Substitutions in a minibinder against the repressor CsoR

The target is the bacterial copper-sensing transcriptional repressor CsoR.

Target sequence: MGDEINENCSTCETETSGTRTAHHDEKIIKELINRLNRIEGQVRGVKGMIERHVYCDDVLNQITSAQSALDGVSKLLLEKHFKSCVKDRLSQGDDEVIDELLKTIFRMKR

Starting sequence of the 63-residue minibinder: SPDTLTPAERADALRELRDRLRRDAGGDPGTLANVDDTVEIVEYHSEELSPSDIARYIARAGQ

The two are predicted to dock like this:
Amino acid sequence: MGDEINENCSTCETETSGTRTAHHDEKIIKELINRLNRIEGQVRGVKGMIERHVYCDDVLNQITSAQSALDGVSKLLLEKHFKSCVKDRLSQGDDEVIDELLKTIFRMKR
Amino acid sequence: SPDTLTPAERADALRELRDRLRRDAGGDPGTLANVDDTVEIVEYHSEELSPSDIARYIARAGQ
């Protein structure tokens, strides 16, 4: 079975049964979920604006607002990942976590 | 062991890291923002990293 995981990809929290999970502060998870719930409402709002034939510039501004909110979620996830996984793996001599992080930041869309 | 960086050496190392990553971003605004966010996070936590950790970041960023 192809362990795809490209073991070169990550070893943080690696003993998961096929699904990688991160151990994390419940407070941070709650904050992430709350932000995502708000973004869900923003996307639903965009749908309603389109249904009501709202002027295109106003719809586009609302979309930009939702994109900015998602960027904030991404930044919070990156910081949490660094605090909880990257620092630990670096202290253990696992340089591959650096490659994984760099690959992620170069692939992320903003 | 003198493996610790002075504050000035740490600042220089982090600046080098940012410069290397921004060059690799090639001017793409979204990638530049990701680089800046990441370096800010590393900088905020830099005193918790060993000099060898920071050096490994810099070495791999040039790849």
């Amino acid at each position: 079975m192809g362990d795809e995981i490209n073991e070169n990809c990550s070893t943080c929290e690696t003993e998961t049964s096929g699904t990688r999970t991160a151990h994390h502060d419940e407070k941070i998870i709650k904050e992430l979920i709350n932000r995502l719930n708000r973004i869900e409402g923003q996307v639903r709002g965009v749908k309603g604006m389109i249904e009501r034939h709202v002027y295109c510039d106003d719809v586009l501004n609302q979309i930009t607002s939702a994109q900015s909110a998602l960027d904030g979620v991404s930044k919070l996830l990156l910081e949490k990942h660094f605090k909880s996984c990257v620092k630990d793996r670096l202290s253990q001599g696992d340089d591959e976590v650096i490659d994984e992080l760099l690959k992620t930041i170069f692939r992320m869309k903003r | 062991s003198p493996d610790t960086l002075t504050p000035a050496e740490r600042a220089d190392a982090l600046r080098e890291l940012r410069d290397r990553l921004r060059r690799d971003a090639g001017g793409d605004p979204g990638t530049l923002a990701n680089v800046d966010d990441t370096v800010e996070i590393v900088e905020y936590h830099s005193e918790e990293l060993s000099p060898s950790d920071i050096a490994r970041y810099i070495a791999r960023a040039g790849q």

All structures are computational predictions, and the effect of each substitution is calculated at the modelled interface rather than measured.

The substitution Y57L, in helix 3 of the binder, is predicted to be beneficial. The starting design cannot be placed reliably on the target, whereas the variant adopts a defined position with L57 against target L90 and I98. Leucine probably suits these aliphatic neighbours better than the larger, more polar tyrosine. The variant becomes the template, the best design so far, on which subsequent variants are built and judged.

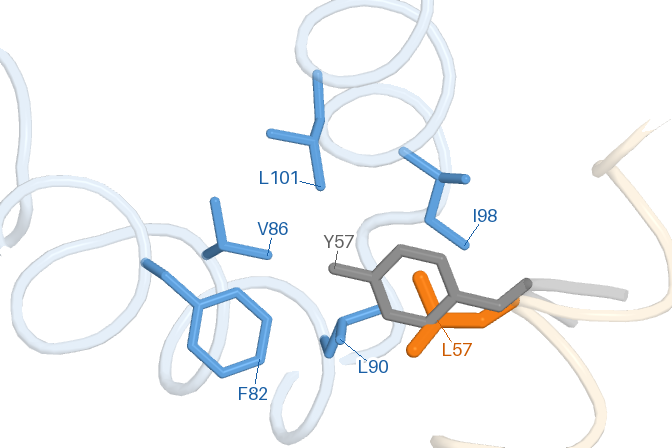
Y57L near target F82, L90 and I98, with the old side chain in gray, the new one in orange and target residues in blue. Here and below, any dashes link polar atoms that lie close in one sampled model; some don't hold up in repeat predictions, and the text doesn't count them.

At the same position, L57K is predicted to be strongly deleterious. The template rests L57 on target L90 and I98, but the variant has no dependable binding mode, plausibly because a charge is costly to bury between nonpolar side chains. Leucine is retained.

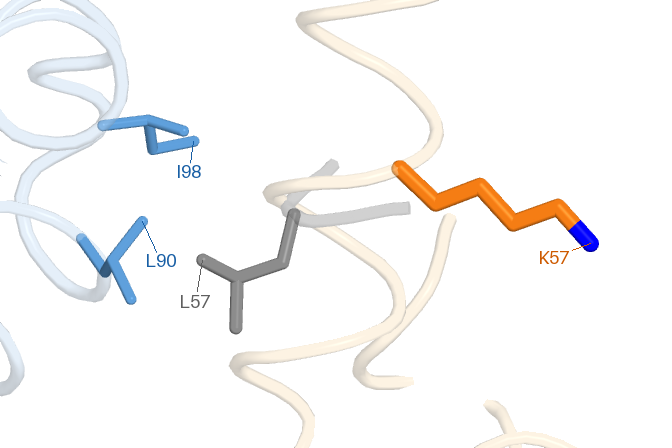
L57K, superimposed on the template's pose, with target L90 and I98.

In helix 1, D24R is predicted to be beneficial. Both aspartate and arginine lie against target F106, and the new contacts arise elsewhere: binder L21 meets target L102, while binder R56 and R60 meet target D95 and D99, respectively. The gain may therefore reflect better seating of the binder as a whole. D24R enters the template.

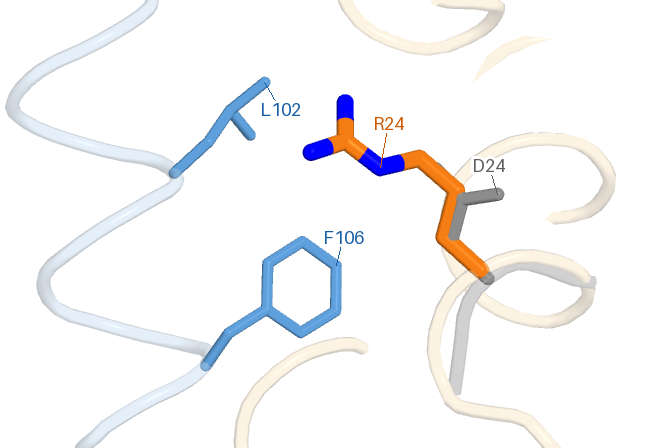
D24R beside target L102 and F106.

The helix 2 substitution V35W is predicted to be strongly deleterious. Valine sits against target F106, and with tryptophan the complex is no longer modelled with confidence. The indole ring is probably too large for the available space, and the template keeps V35.

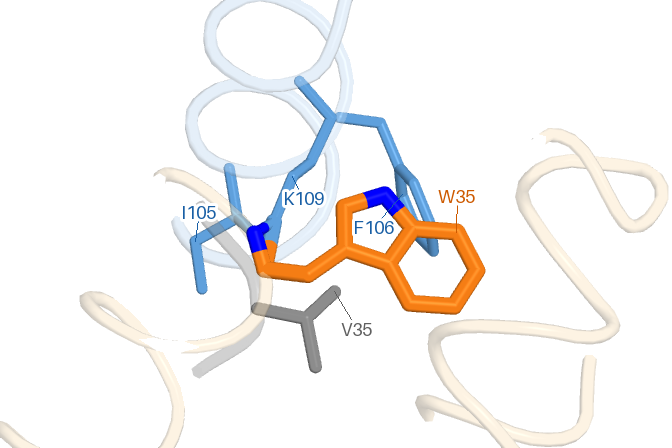
V35W with target I105, F106 and K109.

Also in helix 2, T38L is predicted to be beneficial. Threonine contacts only target I105, whereas leucine also reaches target L78 and L101. Binder N34 loses a hydrogen bond to the backbone of target I105 and its packing against target R110, but fuller coverage of the hydrophobic patch appears to outweigh this. The substitution is carried forward.

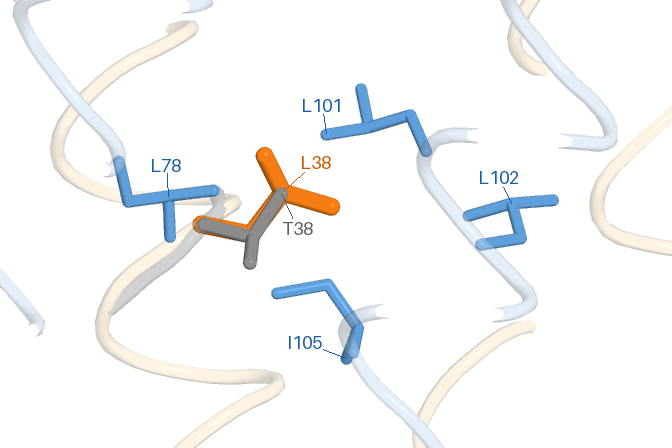
T38L among target L78, L101, L102 and I105.

For A25W, in helix 1, the predicted effect is strongly deleterious. Alanine only grazes target F106, while tryptophan lies firmly against it. However, binder L21 separates from target L102 and F106, and binder V35 also leaves F106. The bulky ring seems to displace existing packing, a loss that a restored hydrogen bond from binder N34 to the backbone of target I105 does not offset. The template is unchanged.

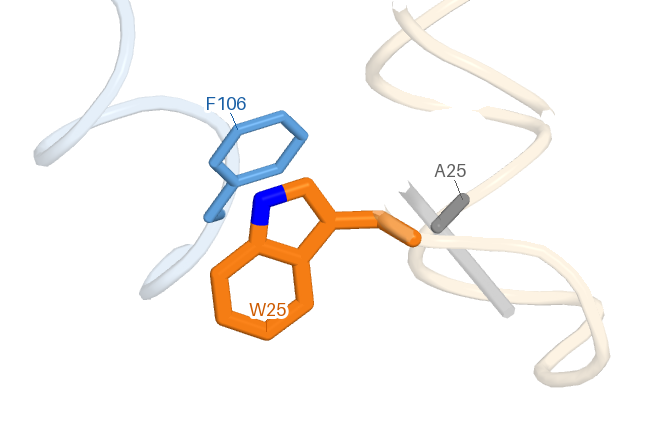
A25W next to target F106.

Together, N34L and V42N in helix 2 are predicted to be strongly deleterious. In the template, N34 hydrogen-bonds to target R110 and the backbone of target M108, and V42 rests on target F82. The variant has no reliable placement and is discarded. Removing the hydrogen-bonding amide or setting a polar group against the aromatic ring could each be responsible.

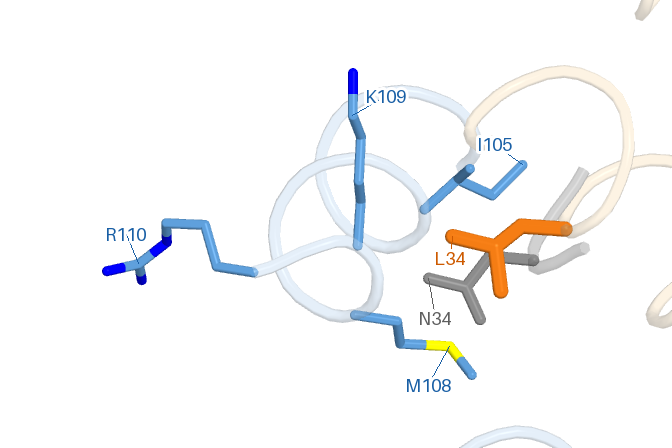
N34L with target I105, M108, K109 and R110.

A variant combining Y44R in helix 2 with D53E in helix 3 is predicted to be beneficial. Tyrosine makes only marginal contact with target E79, whereas the positively charged arginine forms a salt bridge with it. Glutamate, one methylene longer than aspartate, stays against target L90 and adds a hydrogen bond to the backbone of target S91. Either change may account for the gain, and both join the template.

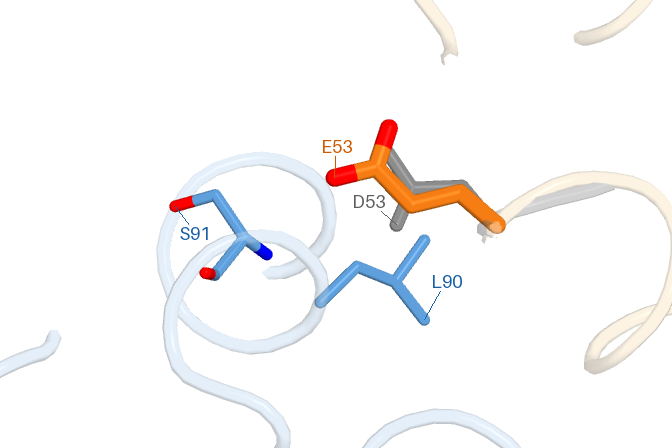
D53E alongside target L90 and S91.

Pairing L21F in helix 1 with A33I in helix 2 is predicted to be strongly deleterious. Phenylalanine keeps the leucine's contacts with target L102 and F106, while binder position 33 switches from target R110 to S74 and L78. Binder R24 and A25 gain packing on target L102 and F106, respectively, but binder N34 loses its interactions with target M108 and R110. This suggests a rearrangement around the target's C terminus. Neither substitution is kept.

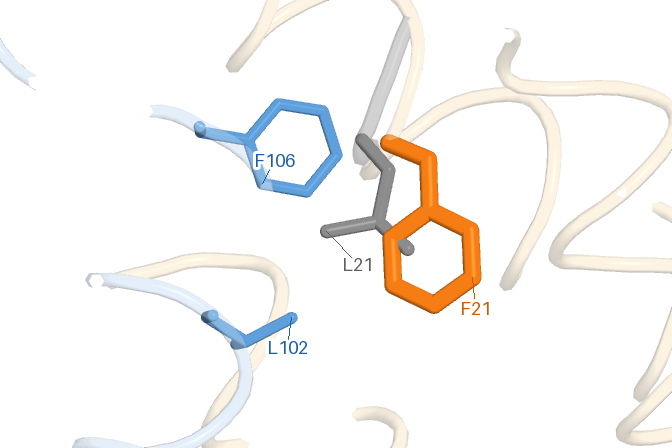
L21F, from the variant that also carries A33I, with target L102 and F106.

V35M, in helix 2, is predicted to be deleterious. Methionine retains the valine's contact with target F106 and adds target I105, yet binder L21 comes away from target L102 and F106. As with tryptophan at this position, extra volume appears to disturb the fit, so valine stays.

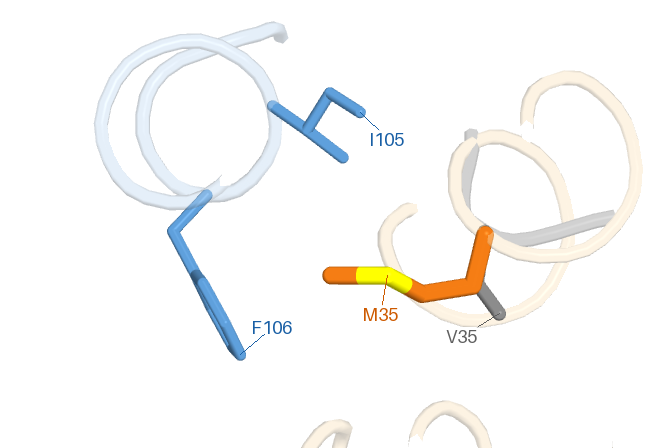
V35M beside target I105 and F106.

In helix 3, the combination of R56N and L57Y is predicted to be deleterious. Asparagine hydrogen-bonds to target D95 and touches target I98, but lacks the arginine's salt bridge to D95 and its hydrogen bond to the backbone of target L90. Tyrosine keeps target I98 and exchanges target L90 for F82 and L101, so it can be accommodated in this template. The outcome agrees with the earlier preference for leucine, although it cannot be assigned to either substitution alone. Both are set aside.

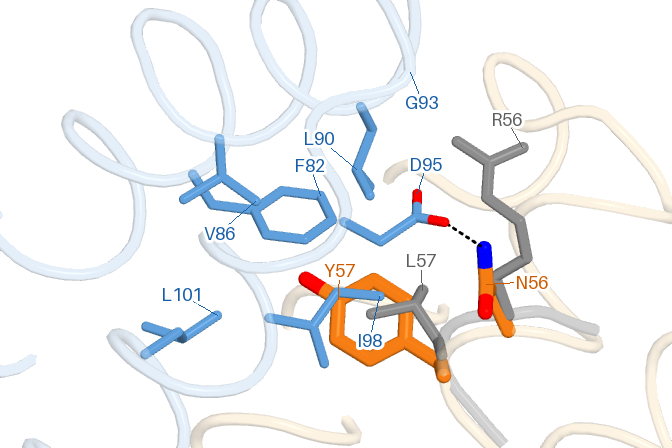
R56N and L57Y with target F82, L90, D95, I98 and L101.

On its own, L21F is predicted to be deleterious. Leucine spans target L102 and F106, whereas phenylalanine here contacts only L102, and binder V35 also loses target F106. The rigid ring probably fits this cluster less well, and L21 remains in the template. The larger penalty of the earlier pair suggests that A33I adds a cost in that combination.

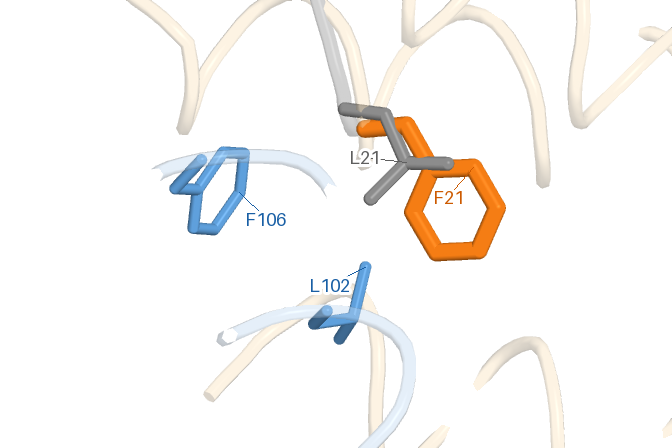
L21F as a single substitution, with target L102 and F106.

The helix 3 variant R60I is predicted to be deleterious. Isoleucine preserves packing against target D95 and I98 but loses contact with target D99, including the salt bridge. The missing polar partner for this acidic residue is the likely cause, even though binder N34 gains a hydrogen bond to the backbone of target I105. Arginine is retained.

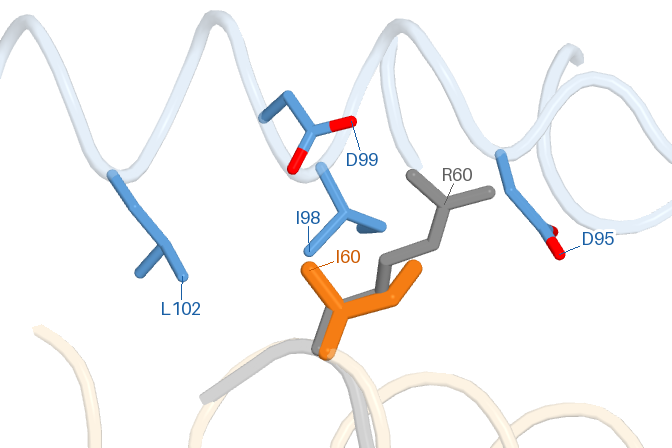
R60I near target D95, I98 and D99.

Introduced together in helix 2, R44N and H45N are predicted to be neutral. Target E79 loses both its salt bridge with binder R44 and its hydrogen bond with binder H45. In the variant, N44 has no persistent partner on the target, while N45 maintains the histidine's packing on target F82 and K83. The contacts do not explain why these losses are tolerated. The template stays as it is.

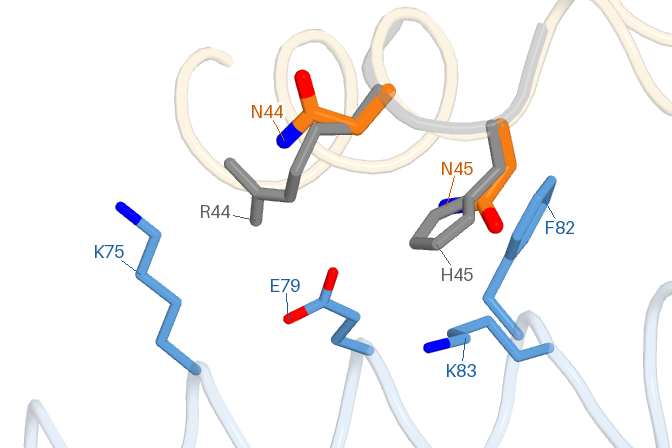
R44N and H45N with target K75, E79, F82 and K83.

The joint effect of T31L in helix 2 and R60H in helix 3 is predicted to be neutral. Leucine, like threonine, lies against target F106. Histidine keeps target D95 and I98 and replaces the salt bridge to target D99 with a hydrogen bond, while binder N34 gains packing and a backbone hydrogen bond at target I105. Comparison with R60I suggests that a polar link to D99 may suffice, although compensation by T31L cannot be excluded. Neither change is adopted.

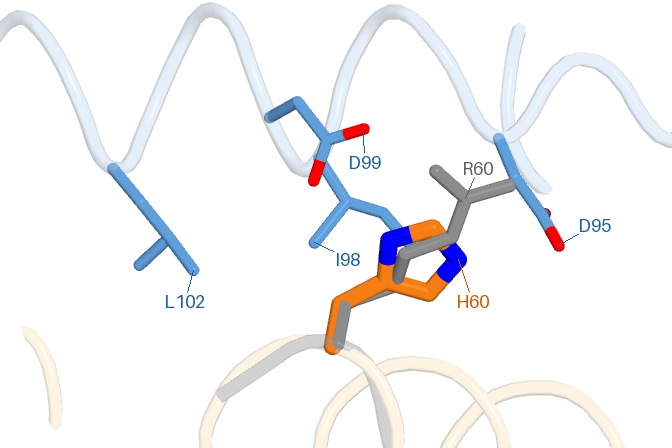
R60H near target D95, I98 and D99.

E48D, at the end of helix 2, is predicted to be neutral. The shorter aspartate still touches target K87 but no longer forms the glutamate's salt bridge, which suggests that this ion pair contributes little. The template keeps E48.

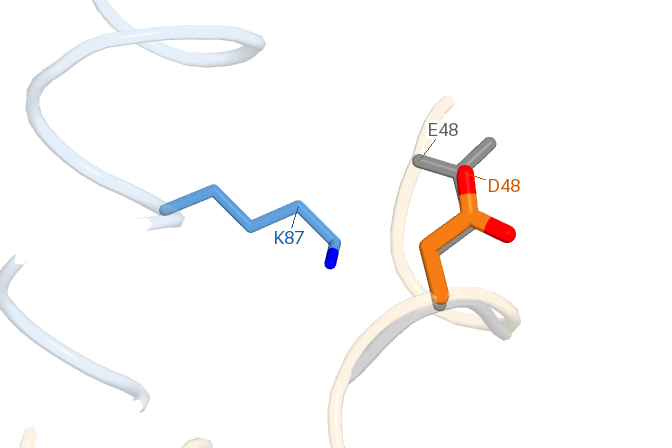
E48D next to target K87.

The best design overall carries D24R, T38L, Y44R, D53E and Y57L. It is predicted to be far better than the starting design, and its interface is modelled with confidence.

Final sequence: SPDTLTPAERADALRELRDRLRRRAGGDPGTLANVDDLVEIVERHSEELSPSEIARLIARAGQ

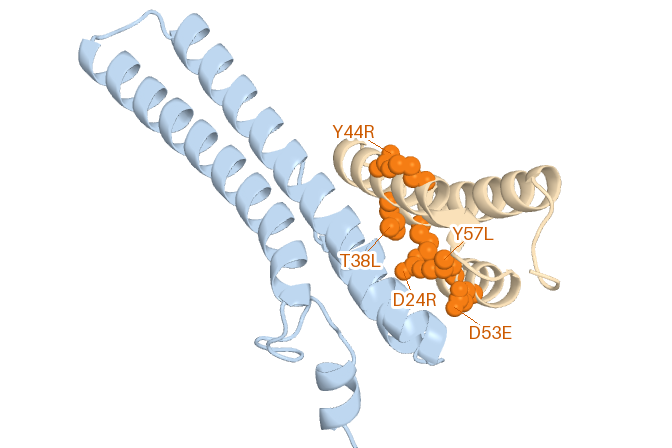
The final complex, with the target in pale blue, the binder in pale orange and side chains that differ from the start as orange spheres.

For this target, the predictions favor aliphatic side chains of moderate size against the hydrophobic helical surface. Binder L57 covers target L90 and I98, binder L38 covers target L101 and I105, and binder L21 spans target L102 and F106. Binder R24, T31 and V35 also gather around target F106, with arginine preferred to aspartate at position 24, while binder I41, V42, H45 and L49 surround target F82.

Around this core, the favored design offers complementary polar groups. Binder R56 and R60 pair with target D95 and D99, binder E53 reaches the backbone of target S91, and binder N34 hydrogen-bonds to target M108 and R110. Binder D37 and E40 pair with target K75, although no variant tests them, and the salt bridges to target E79 and K87 appear dispensable. The predictions disfavor added bulk at binder positions 21, 25 and 35, lysine or tyrosine in place of L57, a purely nonpolar residue at position 60, and the combined loss of the amide at 34 and the nonpolar side chain at 42.